Scientist: The target is a DUF1450 domain-containing protein from Bacillaceae, possibly just one domain: METRKGAIKPSFSFCLTNLDMYSGVVEQKLRYKGFKTIEFHCLGLCADCMNGSVAIKDENEIVNPEEWLCSE

The starting design is an 82-residue minibinder: SPPTIKELAAEVDRIMNRYKQGDASIEDLEKAINALKQMLEITTEELASGKLSGSEAEKAIKGIRFFTKMIKHLEKLVKELQ

Structure prediction before any mutation:
């Protein structure tokens, strides 16, 4: 997916524990590239969050943010 | 019978989704913490049994780390809300 320049960028919501264990680096990369990240104590996705890097894109789509970023 | 990891995880997920909607009390959050503590206990005992394969043991160790960190984050949240 392509992000429209300067107008609308996707956002990514993360669980704090997932950031601690898996997603810290990819969150930093997203922030460096200008994407909004949002941090919650828990996303309500424990099965996904305990097993690897995961985020909710645009408040509705579960993604692996590392794979998403690589495919951009 | 005692709850499974699957049932406990679903309880945590239900509570935290309600929290995001503004529909969960501090008491509800404490129930989620207790469910995570039970998951931690179950997984720790399973790992200690010596019956897990190498890959199963690795998953259990990751689970223990996850449950421990999640408990700490939720305990901090509860204190901030009080």
């Amino acid at each position: 997916m392509e992000t429209r320049k300067g107008a609308i960028k996707p956002s990514f919501s993360f669980c704090l524990t997932n950031l601690d264990m898996y997603s810290g680096v990819v969150e930093q990369k997203l922030r460096y590239k200008g994407f909004k990240t949002i941090e919650f104590h828990c996303l309500g996705l424990c099965a996904d969050c305990m097993n690897g890097s995961v985020a909710i894109k645009d408040e509705n789509e579960i993604v692996n943010p590392e794979e998403w970023l690589c495919s951009e | 019978s005692p709850p499974t990891i699957k049932e406990l995880a679903a309880e945590v997920d239900r509570i935290m989704n309600r929290y995001k909607q503004g529909d969960a009390s501090i008491e509800d959050l404490e129930k989620a913490i207790n469910a995570l503590k039970q998951m931690l206990e179950i997984t720790t005992e399973e790992l200690a049994s010596g019956k897990l394969s190498g890959s199963e043991a690795e998953k259990a160790i990751k689970g223990i780390r996850f449950f421990t960190k999640m408990i700490k984050h939720l305990e901090k949240l509860v204190k901030e809300l009080q």

How does it sit?

Colleague: On its first and third helices. From helix 1, V12, D13, M16 and K20 line the target's C42–C46 stretch, mostly loop, with D13 and K20 hydrogen-bonding to its backbone. From helix 3, F66 nestles among target T17, M21, C46, C49 and M50, while H73 hydrogen-bonds to target D20. All structures and binding effects here are computed, not measured.

Scientist: Is the effect of binder mutations V12T, K20R, F66L and L74M on affinity positive, negative or null?

Colleague: Strongly negative, by prediction. No reliable pose emerges. Leucine may underfill the site F66 occupies, and threonine brings polarity against target C46, but I can't separate the four mutations.

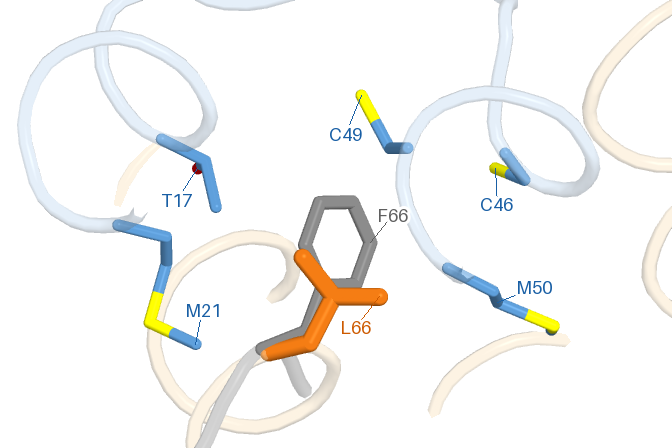
F66L, with the old side chain gray, the new one orange, and target T17, M21, C46, C49 and M50 blue. Throughout, dashed lines are the polar contacts of just the one model drawn; the text counts only contacts that most of the models share.

Scientist: Does D13N with N17H bring about stronger binding?

Colleague: No, predicted binding weakens sharply, leaving no dependable pose. Binder N17 only grazes the loop, whereas D13 hydrogen-bonds to the backbone of target C46. Neutral asparagine may hold that backbone less well than a carboxylate.

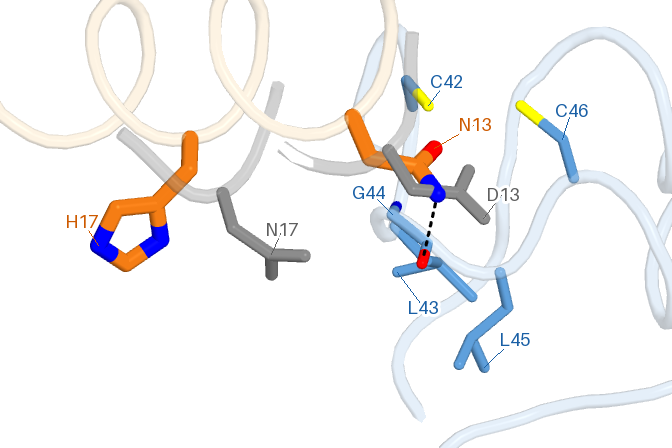
D13N and N17H beside target C42 through C46.

Scientist: Is it correct that the M70L, L74Q mutant outperforms the start?

Colleague: No, it is predicted to underperform badly and can't be placed with confidence. In helix 3, M70 rests on target C42 and L74 skims target H41. Branched leucine might fit poorly, or polar glutamine might unsettle the binder's packing.

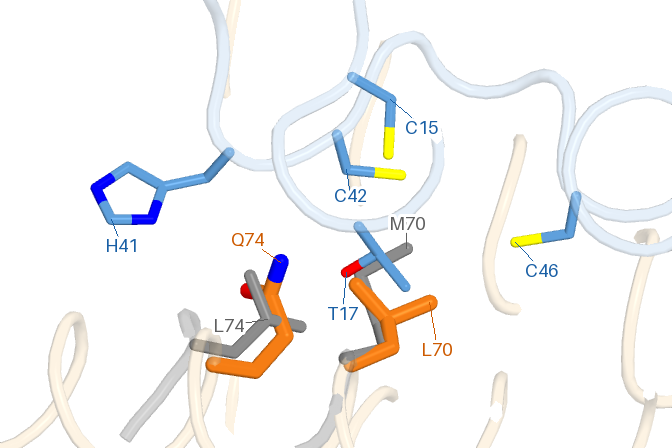
M70L and L74Q with target C15, T17, H41, C42 and C46.

Scientist: Should I worry about binding with F66K and K69N?

Colleague: Yes, it is predicted to worsen greatly, with no trustworthy pose. Lysine would put charge into F66's largely hydrophobic site, and asparagine probably lacks K69's reach to target T17, D20 and M21.

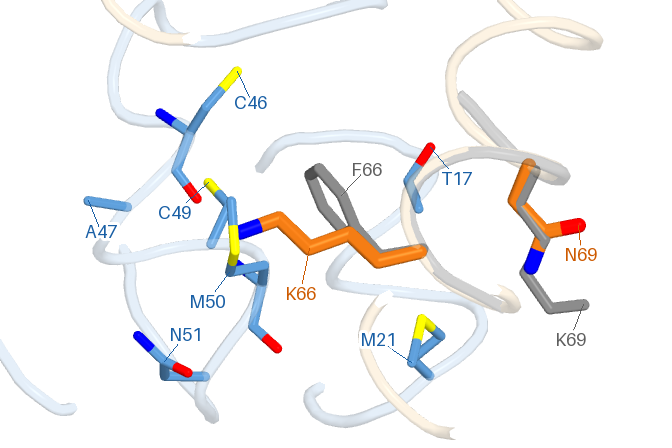
F66K and K69N laid onto the earlier pose, near target T17, M21, C46, C49 and M50.

Scientist: Is the G63Q, F67L mutant tighter or looser than the start?

Colleague: Tighter, as modelled, so it becomes the current lead. Glycine has no stable contact, but Q63 reaches from helix 3 to target M50 and hydrogen-bonds to target N51. Binder L67 keeps the M50 contact, M39 joins it, and H73 gains a hydrogen bond to target T17. Fuller coverage of M50 plausibly helps, though neither mutation is tested alone.

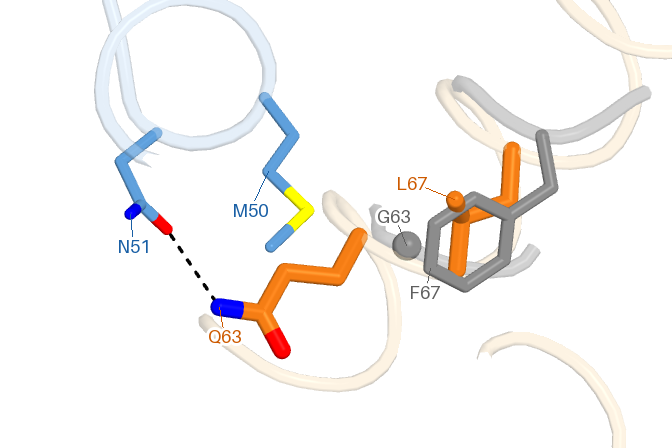
G63Q and F67L with target M50 and N51.

Scientist: Do A9V, D13N, N17Q and K69R impair binding?

Colleague: Yes, predicted binding is severely impaired, and the pose changes. Binder position 13 leaves the loop for target T17, while position 69 trades its salt bridge with target D20 for the loop backbone. D13N is again suspect, but again has company.

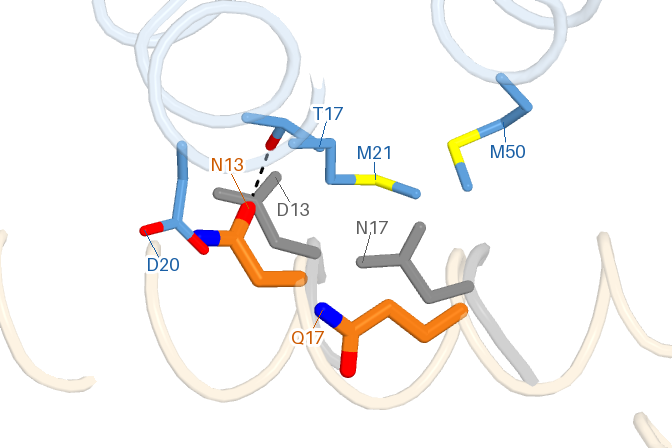
D13N and N17Q, with the old binder laid onto the new pose, near target T17, D20, M21 and M50.

Scientist: Is the effect of M39I with H73Y positive, negative or null?

Colleague: Very negative, computationally. The current lead has M39, in helix 2, against target M50, and H73 against target L16 and T17. The mutant has no credible pose to show which change matters.

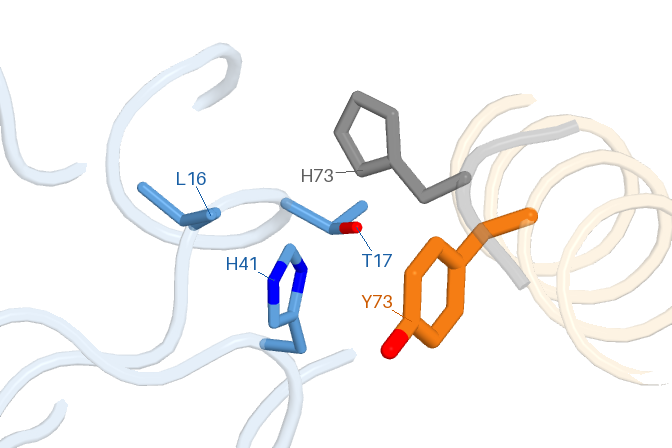
H73Y near target L16, T17 and H41.

Scientist: Does E45R with H73Y give stronger binding than the current lead?

Colleague: Yes, stronger binding is predicted, and both carry forward. Y73 stays against target T17 but hydrogen-bonds to target D20 instead, and binder M70 gains target C46. Position 45, in helix 2, has no lasting contact either way. Tyrosine is evidently acceptable here, which casts suspicion on M39I, unless R45 compensates indirectly.

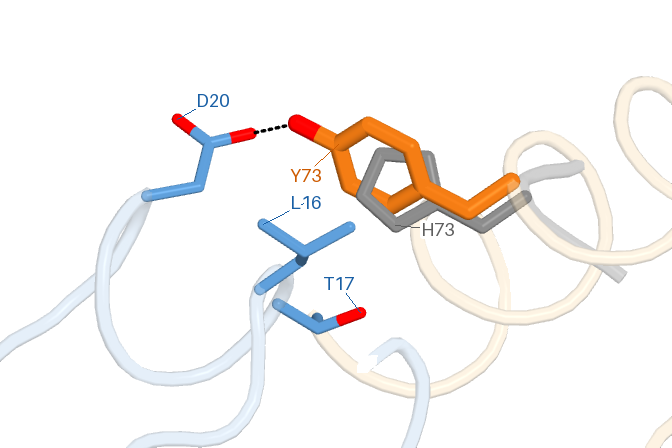
H73Y with target L16, T17 and D20.

Scientist: Is it fair to say the D13L, Q63H, F66Y, Y73H mutant outperforms the current lead?

Colleague: No, it falls far behind in the predictions, without a convincing pose. Leucine's side chain cannot make D13's hydrogen bonds to the backbone of target L45 and C46. Q63's bond to target N51 is also at risk, and Y66 adds a hydroxyl among hydrophobic neighbours.

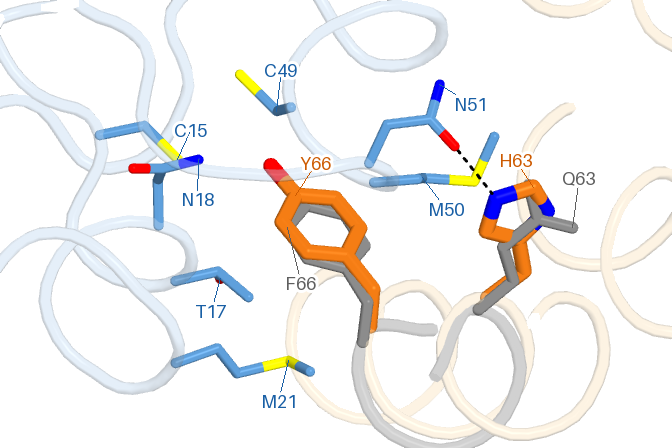
F66Y and Q63H near target T17, M21, C49, M50 and N51.

Scientist: Should I be worried about I5V with Y73R?

Colleague: No, they are expected to enhance binding, and both are kept. R73 replaces tyrosine's hydrogen bond to target D20 with a salt bridge, touches target L16 and hydrogen-bonds to target T17. Binder F66 also picks up target C15. Charge pairing is a plausible explanation, although V5, now brushing target M50, may contribute.

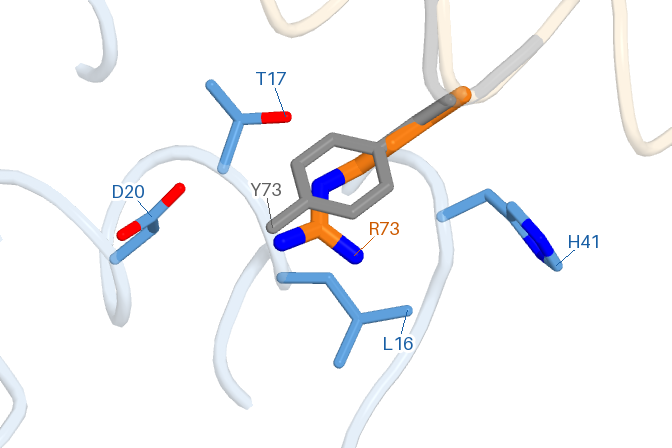
Y73R with target L16, T17, D20 and H41.

Scientist: Is the A9W, K62V mutant tighter or looser?

Colleague: Much looser, by prediction. In helix 1, A9 hardly reaches target C46; tryptophan presses on it and target M50. But binder V12 loses C46, and D13 loses target L45, backbone bond included. The bulk may pry the helix away. Position 62 stays peripheral.

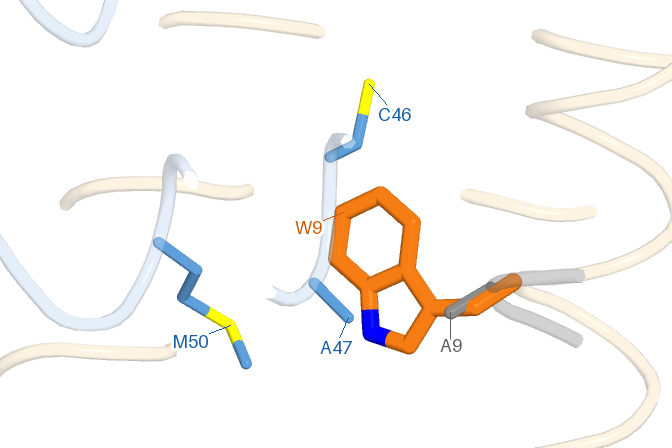
A9W beside target C46, A47 and M50.

Scientist: Does M16Y with N17Q impair binding?

Colleague: Yes, modelled binding declines. Y16 still rests on target C42 and position 17 remains marginal, but binder K20 loses target F40 and its backbone bond to target L43. Perhaps the rigid ring holds the loop further off.

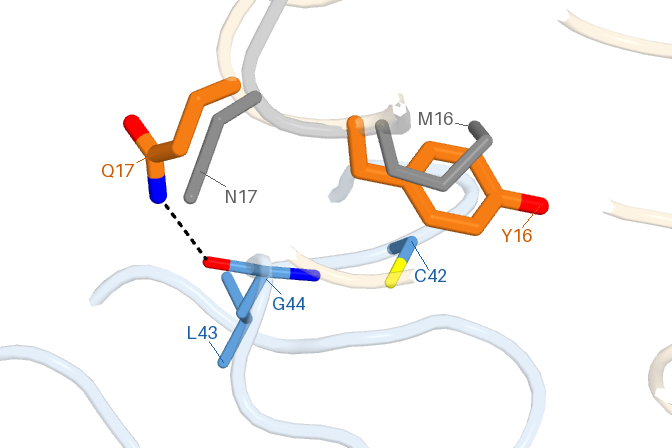
M16Y and N17Q with target C42, L43 and G44.

Scientist: Is the effect of M16L with F66M positive, negative or null?

Colleague: Heavily negative in the predictions, with no settled pose. M16 covers target C42 and F66 fills the site between target M21 and M50. Both replacements are hydrophobic, so shape probably matters at one position or both.

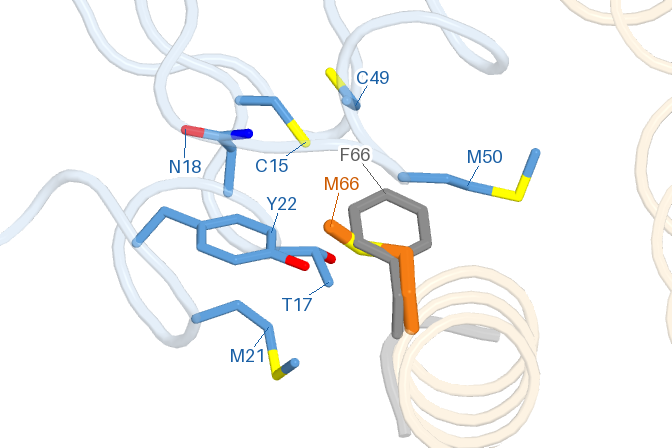
F66M among target C15, T17, M21, C49 and M50.

Scientist: Do Q63T and K69W strengthen binding?

Colleague: No, computed binding weakens greatly. T63 loses the hydrogen bond to target N51 and only skims target M50. W69 gives up target M21 and the salt bridge to target D20. Both sites appear to suit long polar side chains.

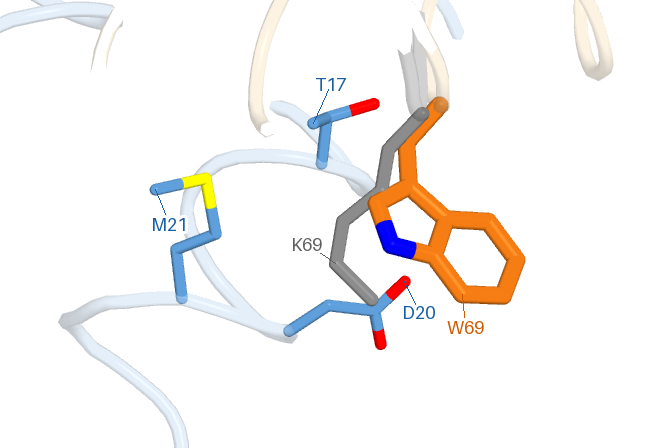
K69W near target T17, D20 and M21.

Scientist: Is it correct that the K20R, M39Y, K62Y, R73V mutant outperforms the current lead?

Colleague: Correct, as predicted, and it takes over. R20 keeps its backbone bond to target L43 and adds packing there. Y39 retains target M50, and Y62 stays peripheral. V73 surrenders the salt bridge to target D20 and meets target H41 instead. That bridge is dispensable in this combination, though no single mutation earns the credit.

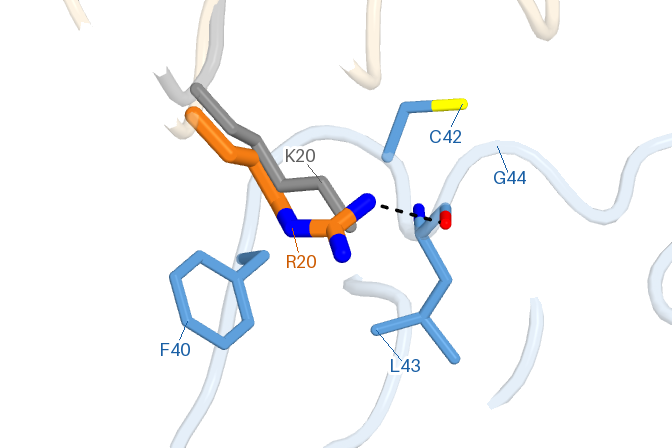
K20R with target F40, C42, L43 and G44.

Scientist: Should Y39W, Y62V, M70W and V73H worry me?

Colleague: Yes, binding is predicted to be far worse. Position 70 shifts from target C42 to C46 and M50. Although H73 hydrogen-bonds to target D20, binder V12 and D13 lose the same contacts as in the A9W mutant. That again suggests crowding around target C46.

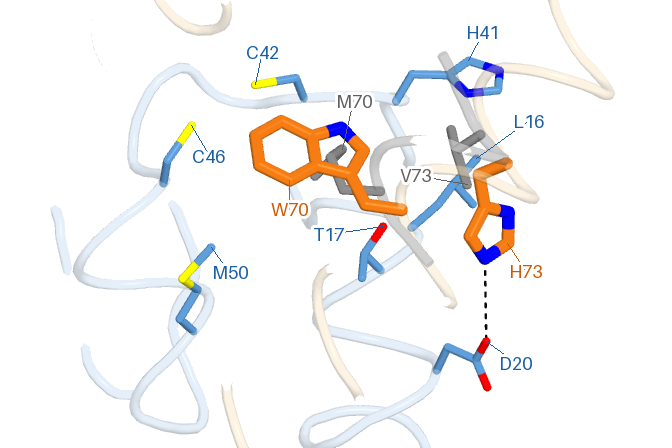
M70W and V73H near target T17, D20, C42, C46 and M50.

Scientist: Is the Y19S, V73I mutant tighter or looser?

Colleague: Looser, as modelled. I73 keeps target H41 and adds target T17, while S19, in helix 1, loses tyrosine's faint touch on H41. Those contacts don't readily explain the decline.

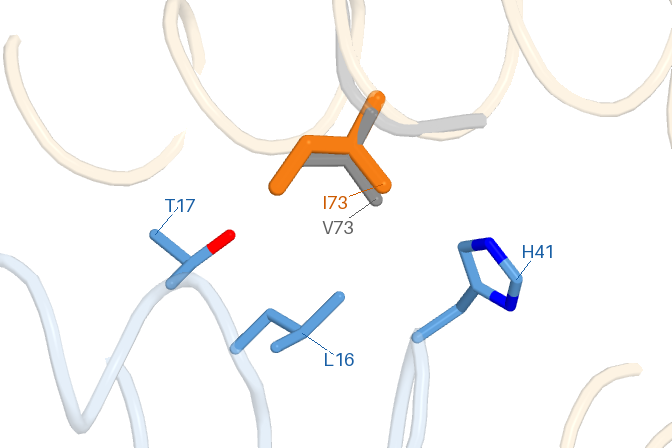
V73I with target L16, T17 and H41.

Scientist: Does K69Q with L77M impair binding?

Colleague: Yes, predicted binding suffers. M77 keeps leucine's contact with target H41, but Q69 retains only target T17, losing target M21 and the salt bridge to D20. The missing charge is a likely cause.

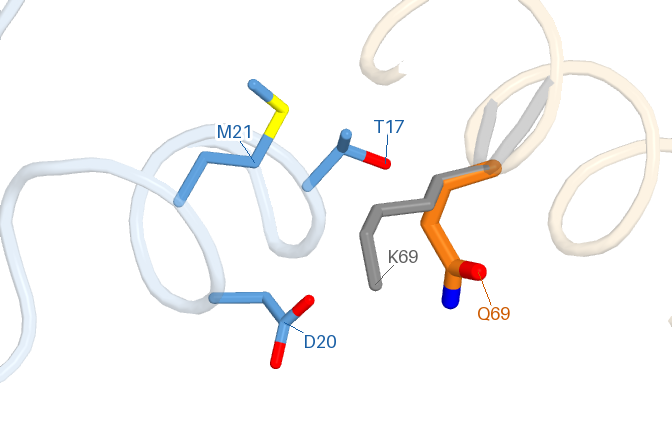
K69Q with target T17, D20 and M21.

Scientist: Which design is best overall?

Colleague: The current lead, carrying I5V, K20R, M39Y, E45R, K62Y, G63Q, F67L and H73V. It is predicted to bind far better than the start, with a confidently modelled interface: SPPTVKELAAEVDRIMNRYRQGDASIEDLEKAINALKQYLEITTRELASGKLSGSEAEKAIYQIRFLTKMIKVLEKLVKELQ

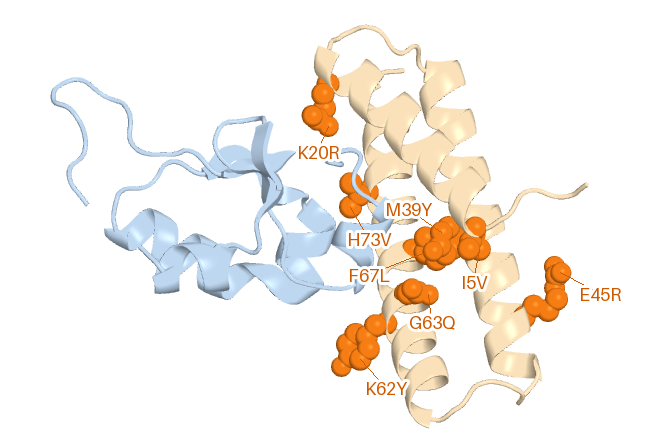
The final complex, target pale blue and binder pale orange, with side chains that differ from the start as orange spheres.

Scientist: So what does this target want from a binder?

Colleague: Along the target's loop, the predictions favor backbone hydrogen bonds from binder D13 and R20, with hydrophobic V12, M16 and M70 over target C46 and C42. On its helical patch, they favor binder F66 at the centre, Y39, Q63 and L67 around target M50, Q63 bonding to target N51, and positive K69 pairing with target D20. Binder position 73 accepts varied chemistry; as valine, it joins L77 on target H41.

They disfavor tryptophan near target C46, replacing binder F66 or M16, and removing the charge of D13 or K69. Since the mutations come in groups, each of these preferences remains an inference.